Side-chain changes in a nanobody against an SH3b domain-containing protein

The target is an SH3b domain-containing protein, and the chain shown may be just one domain of it.

Target sequence: MKKLAIDMADIEVRKNLIHNTESGWYPTVNEDGENVLVMLDKGKGMDVRTEQSNGWIRVDSYDEDGYFEGDSFDGRWNK

The site lies mostly on strands, which carry the hydrophobic W25, M39 and V59 alongside the acidic D41, D47 and E69. Loops add D63, E64, F68, W77 and K79. The binder is a nanobody, numbered sequentially along its chain.

Starting design: QVQLVESGGGLAKPGGSLRLSCVATGTIGRILRMGWYRQAPGKDRELVAEIKANGNINYADSVKGRFTISRDDAKNAVYLQMSDLKSEDTAVYYCNIRQSEETEKYYRRDEYWGQGTRVTVSS

Structure prediction before any mutation:
């Protein structure tokens, strides 16, 4: 399984994943050893769920061009 | 499913103001983007303003400085404050949202549209 943490910092990598990868759920582990789930809808965008070491679930959302749309914890937007 | 309820349209004079509101109800996921589009008779639908969950805003050039978009995530609502209205702002205005939704079995991104609210600017 590829590590997504380095790739996820690059907008072009995110855009390529969104357009070139079948829709689905892609588990991985980031550089800090945290479980990450990439939830992808081909051509439309993705949400990246990270189970942080403190037990909190963060979701980072990216649009069809790979641009960040927002992040949330337990269903609430982080402002 | 998501339902969008628009309000605030009507008749205004040039230089006047109107405030549009849109509230999303139903099966609400992560509302990633909320916005307003408009369609004048004989023209294509065009983006007016949009606002992302992170607060990033995009305006059409024709409304910059005159219109202000905002969102209230506690109410799942988006607003468009229209000021210094001009005859060319006459159109049907549509609320739009894009959301992501996940279940144990799938993840998808969906787009929803309101029924439209008419804005008429005439002397």

The structures here are predictions, and the rankings drawn from them are likewise computed, not measured. Each design is made from, and compared with, the best one so far, called the parent. Changes are always in the binder.

Design 1. R30S+N54R ranks far worse, and no reliable pose emerges. In the parent, R30 in CDR1 forms a salt bridge with target D47 and lies against target V59 and W77, while N54 in CDR2 contacts target F68 and E69. Serine probably cannot span the first set of contacts, and arginine may crowd the second, but the two effects cannot be separated.

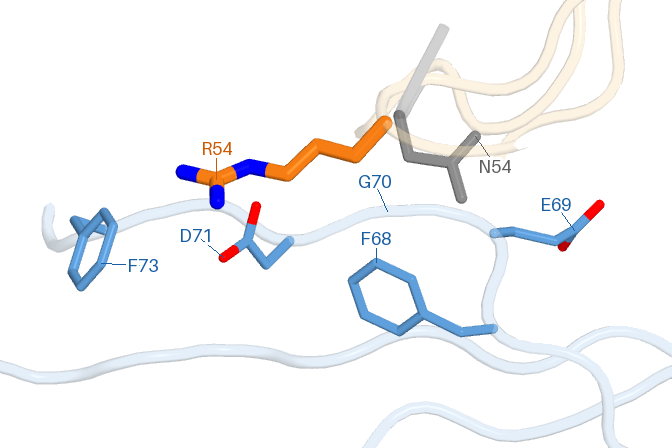
N54R near target F68, E69 and G70, with the old side chain gray, the new one orange and target residues blue. Here and below, any dashes link polar atoms that lie close in one sampled model; the discussion ignores those that don't recur across predictions.

Design 2. L32I, in CDR1, ranks far worse. The parent's leucine rests against target E69 and W77, whereas the variant cannot be placed with confidence. Isoleucine is the same size but branches closer to the backbone, which suggests that shape matters here as well as hydrophobicity.

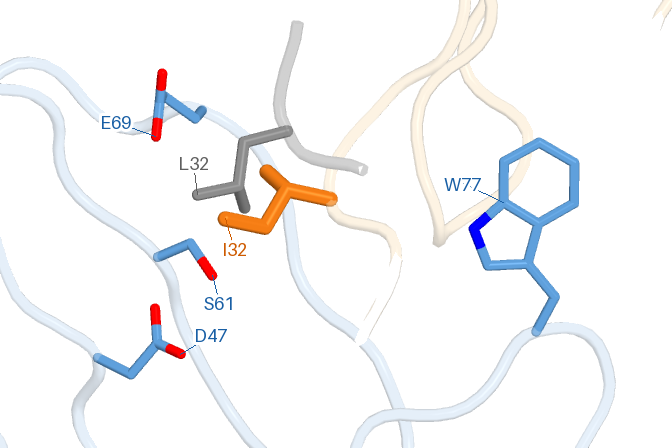
L32I with target S61, E69 and W77.

Design 3. With R30E+Y107M the ranking is far worse, and the pose is uncertain. Glutamate puts a negative charge where binder R30 pairs with target D47. Methionine replaces a CDR3 tyrosine that covers target W25, M39, L40, D41, M46 and D47 and hydrogen-bonds to both the side chain and backbone of D47. Either change could be costly.

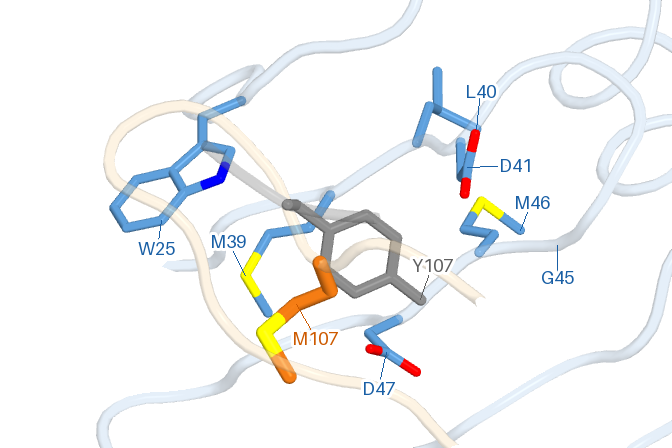
Y107M with target W25, M39 and D47.

Design 4. R30N+L32Y also ranks far worse, with no dependable pose. Asparagine cannot make the salt bridge to target D47, and tyrosine may be too bulky for the leucine's place beside target E69 and W77. The individual costs are unknown.

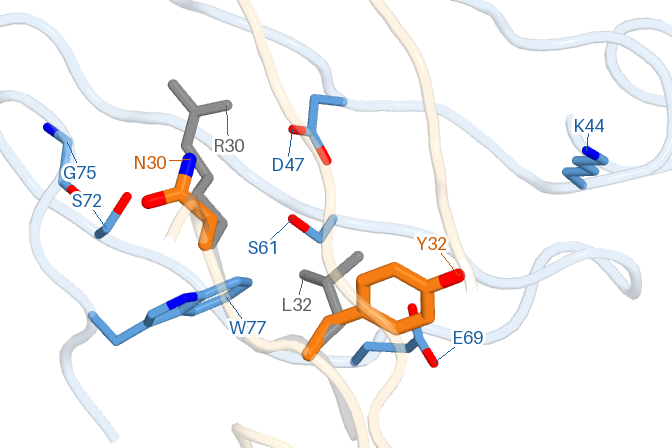
R30N+L32Y with target D47, E69 and W77.

Design 5. N54D+R108K comes out far worse and leaves the pose unresolved. Aspartate lacks the amide with which binder N54 can donate a hydrogen bond to the backbone of target F68, and it brings negative charge near target E69. R108 in CDR3 only grazes target D41, so position 54 is the likelier cause, though this is not isolated.

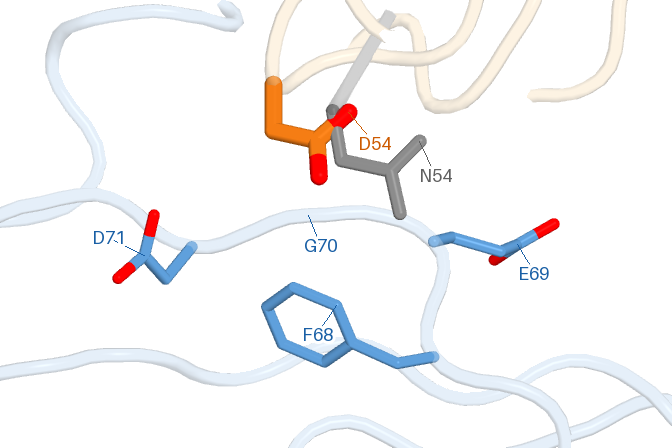
N54D with target F68, E69 and D71.

Design 6. Y107K ranks far worse, yielding no trustworthy pose. Lysine might seem suited to the acidic target D41 and D47, but a flexible, charged chain probably cannot replace a ring spread over target W25, M39 and M46. Opposite charge alone does not make a good fit.

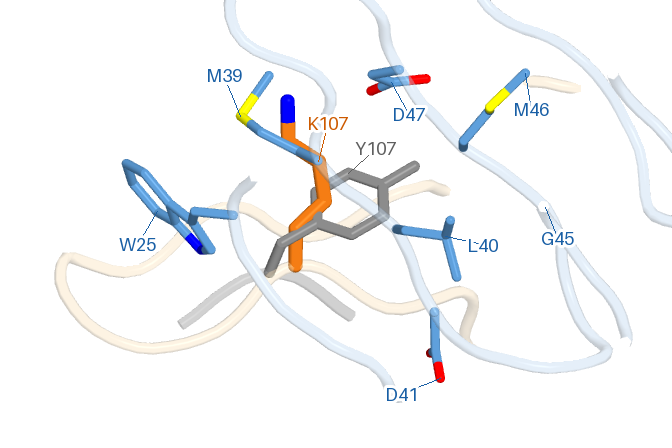
Y107K laid onto the parent's pose, with target W25, M39 and D47.

Design 7. E104R+Y107N ranks worse. In CDR3, residue 104 only skims target W25 before and after. Binder N107 hydrogen-bonds to target W25 and D47 and touches M39, but covers much less than tyrosine, which may explain the decline. Elsewhere, binder R30 trades its salt bridge with target D47 for hydrogen bonds to target S61 and S72.

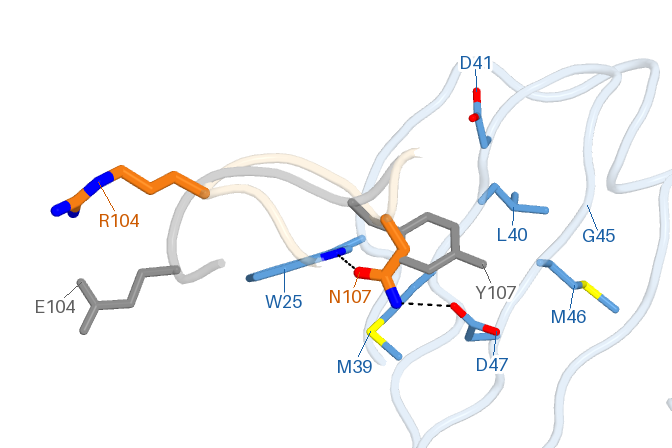
E104R+Y107N with target W25, M39 and D47.

Design 8. E104F leaves the ranking about the same, and the parent is kept. Glutamate has only a marginal contact with target W25, and phenylalanine makes no lasting contact at all. An aromatic side chain near a tryptophan does not necessarily stack on it.

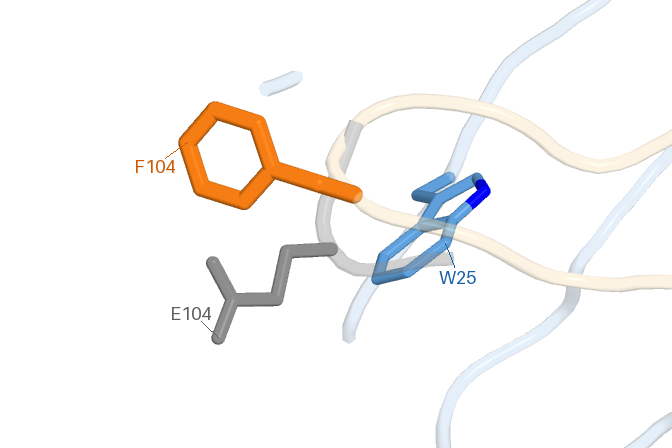
E104F with target W25.

Design 9. Q99E, in CDR3, ranks far worse. Neither side chain holds a contact with the target. Binder R30 gains a hydrogen bond to target S61, and framework D73 loses its contact with target W77, but these shifts hardly explain the drop. Extra negative charge facing an acidic site, or an altered loop shape, could be responsible.

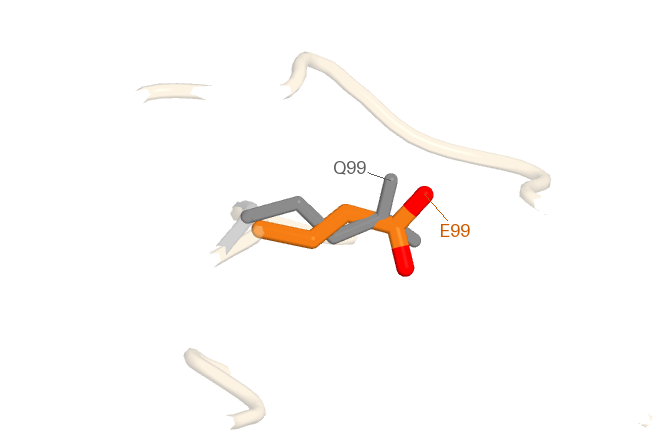
Q99E, with no target residue close enough to draw.

Design 10. N54S ranks better and becomes the parent. Serine keeps the packing against target F68 and the backbone-to-backbone hydrogen bond with target E69, while giving up the hydrogen bond to F68 and the packing on E69. Binder L32 now reaches target S61, and binder K52 loses its salt bridge with target D63. A small, neutral side chain may let the loops settle more comfortably.

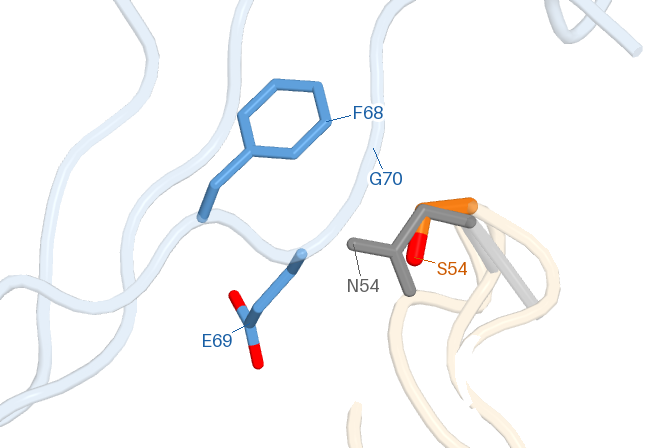
N54S with target F68, E69 and G70.

Design 11. R30I+S100H ranks far worse and has no convincing pose. The parent holds target D47 with a salt bridge from R30 and a hydrogen bond from S100 in CDR3. Isoleucine cannot make the former, and histidine may be too large to preserve the latter. The pair disturbs two partners of the same aspartate, so neither change can be singled out.

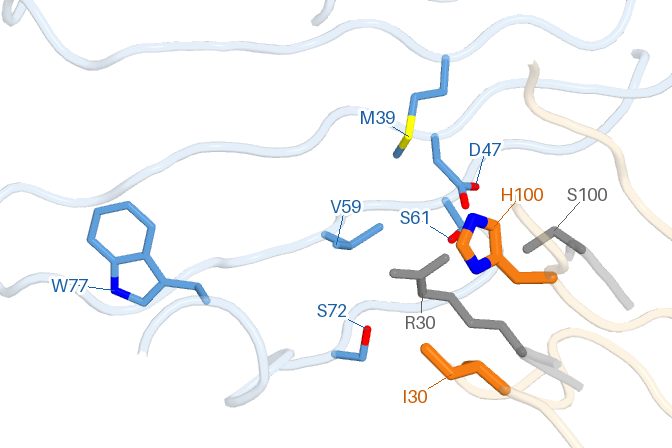
R30I+S100H with target D47, V59 and W77.

Design 12. For R109L, in CDR3, the result is far worse. Arginine forms salt bridges with target D47 and E69 and hydrogen-bonds to the backbone of target K44 and Y62. Leucine loses all of these, although it keeps the backbone hydrogen bond to target D41 and still lies against K44 and G45. The loss of the arginine's polar network is a plausible cause.

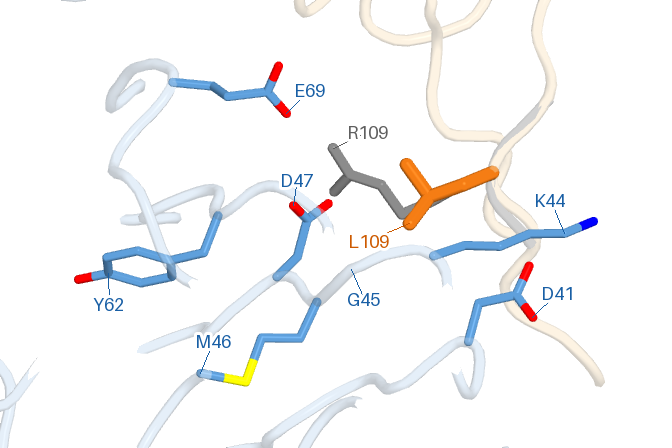
R109L with target K44, D47, Y62 and E69.

Design 13. Y107V ranks worse. Valine still touches target M39, L40 and D47, but no longer reaches W25, D41 or M46 and makes neither hydrogen bond to D47. A small hydrophobic residue seems to do only part of the tyrosine's job.

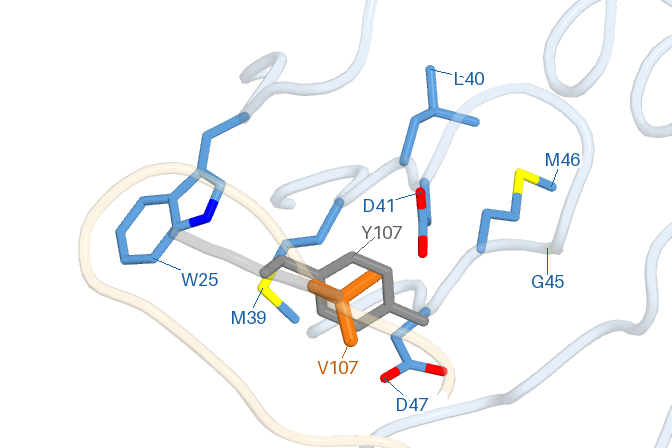
Y107V with target M39, L40 and D47.

Design 14. Y107R+R109G ranks far worse, and its placement on the target is uncertain. An arginine remains in this stretch of CDR3, but it occupies the tyrosine's largely hydrophobic patch, while glycine offers no side chain to target D47 and E69. Both positions have already proved sensitive alone, so both may contribute.

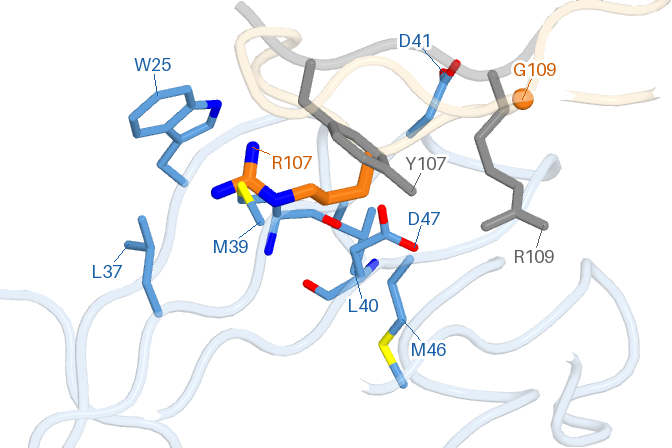
Y107R+R109G laid onto the parent's pose, with target W25, M39 and D47.

Design 15. R109K ranks far worse. Lysine keeps the salt bridges to target D47 and E69 and the hydrogen bond to the backbone of target Y62, but loses that to the backbone of K44. Nearby, binder R33 loses its salt bridges with target D63 and E69, and binder R30 slips off target W77. Charge is not enough here, and arginine's broad, flat guanidinium group may help organize the surrounding contacts.

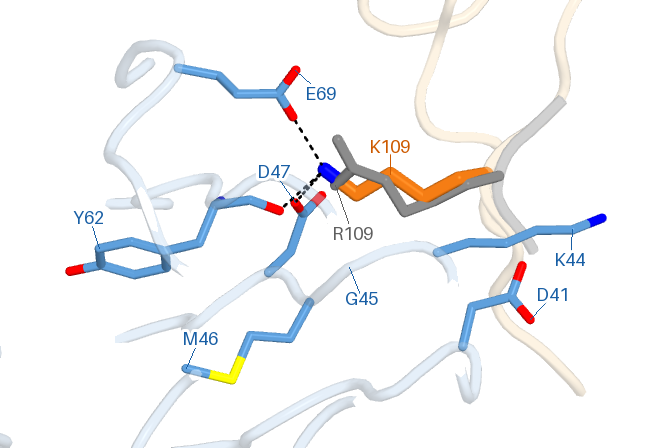
R109K with target K44, D47, Y62 and E69.

Design 16. R30L ranks worse. Leucine stays against target W77 and picks up G75, but loses the salt bridge to target D47 and the contact with V59. With this position changed alone, arginine's combination of reach and charge appears more useful than hydrophobic packing by itself.

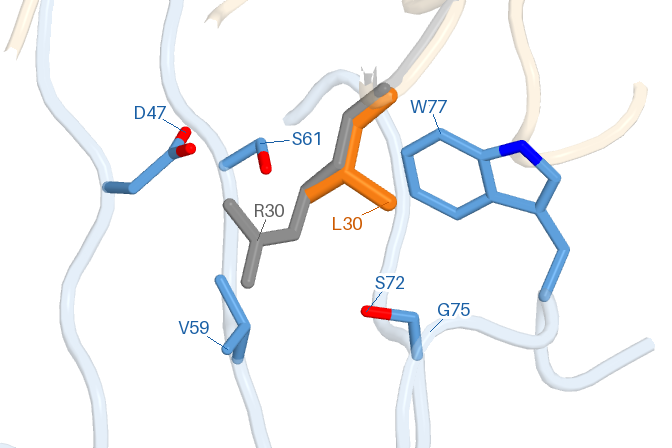
R30L with target D47, V59, G75 and W77.

Design 17. E101V+Y106T ranks better and is carried forward as the parent. Both lie in CDR3, where residue 101 makes no persistent target contact and residue 106 only brushes target W25, before and after. Binder R30 gains hydrogen bonds to target S61 and S72, and binder E102 no longer sits close to the like-charged target D47. The same shifts occur in the worse-ranked design 13, so they are not a full explanation. Removing negative charge or reshaping the loop may help, but neither change can be credited alone.

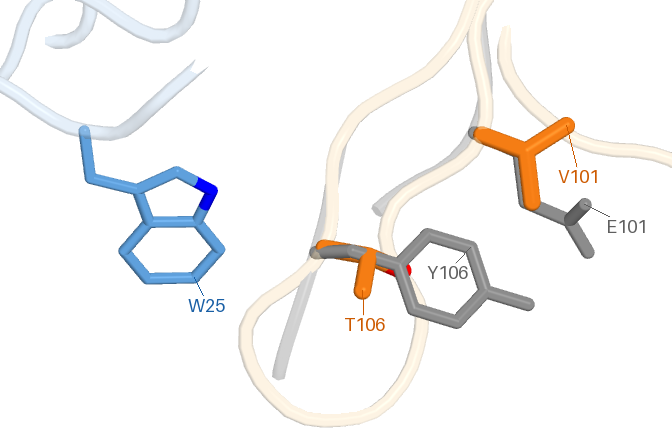
E101V+Y106T with target W25.

Design 18. Y107I+R109M ranks worse. Binder I107 lies against target M39, L40, M46 and D47, and binder M109 against target K44, G45 and M46. The tyrosine's hydrogen bonds and the arginine's salt bridges are gone, and packing apparently makes up for only part of that. The contacts do not show why the drop is milder than for R109L or R109K in an earlier parent.

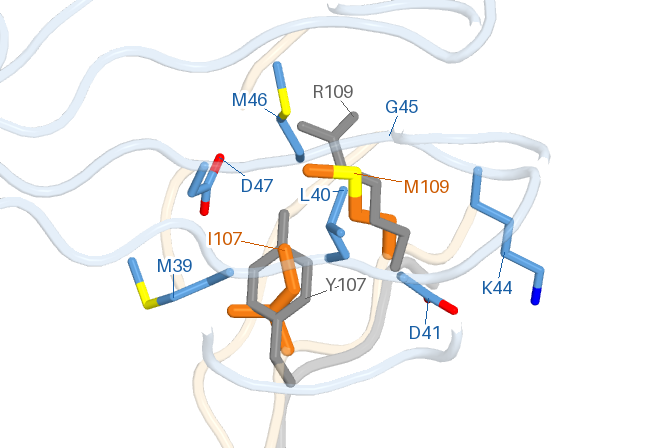
Y107I+R109M with target M39, K44, M46 and D47.

Design 19. R33V+A53L ranks about level with the parent, which is retained. In CDR1, valine gives up the salt bridges to target D63 and E69. In CDR2, leucine keeps the backbone hydrogen bond to target E69 and touches G70 instead of W77, a residue that binder R30 and L32 also leave. Either these contacts are dispensable or the two changes offset each other.

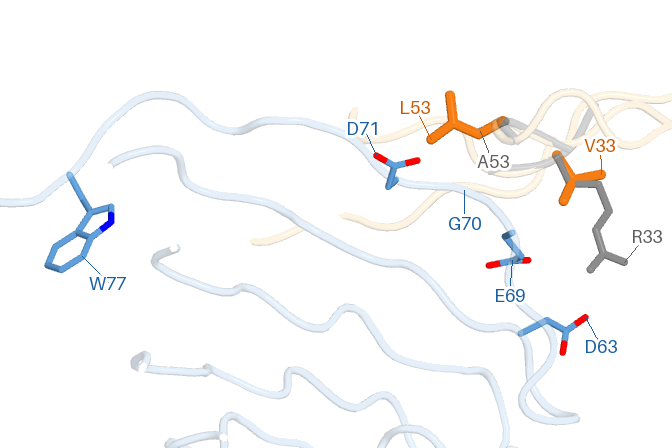
R33V+A53L with target D63, E69, G70 and W77.

The best design overall is design 17, which carries N54S+E101V+Y106T. It ranks far better than the start, and its predicted interface is moderately confident.

Final design: QVQLVESGGGLAKPGGSLRLSCVATGTIGRILRMGWYRQAPGKDRELVAEIKASGNINYADSVKGRFTISRDDAKNAVYLQMSDLKSEDTAVYYCNIRQSVETEKTYRRDEYWGQGTRVTVSS

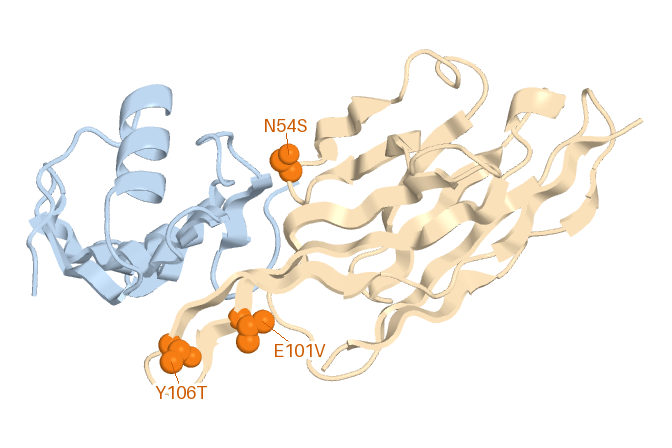
The whole final complex, with the target pale blue, the binder pale orange and the side chains that differ from the start as orange spheres.

For this target, the predictions favor a binder that surrounds the acidic D47 and E69 with polar partners while covering the hydrophobic surface beside them. In CDR3, they favor tyrosine at 107, packing over target M39 and M46 and hydrogen-bonding to D47, and arginine at 109, bridging target D47 and E69 and bonding to the target backbone. In CDR1, they favor arginine at 30, reaching target D47 across V59 and W77, and leucine at 32, against target E69 and W77. In CDR2, which pairs its backbone with target E69, a small, neutral serine is preferred at 54. Binder position 104 tolerates change, and so do 33 and 53 when changed together, while valine at 101 and threonine at 106 are favored as a pair.

The predictions argue against smaller or positively charged residues at 107, a plain hydrophobe at 30 or 109, and glutamate at 99. They also warn against assuming that a conservative change is safe, since isoleucine at 32 and lysine at 109 both rank far worse.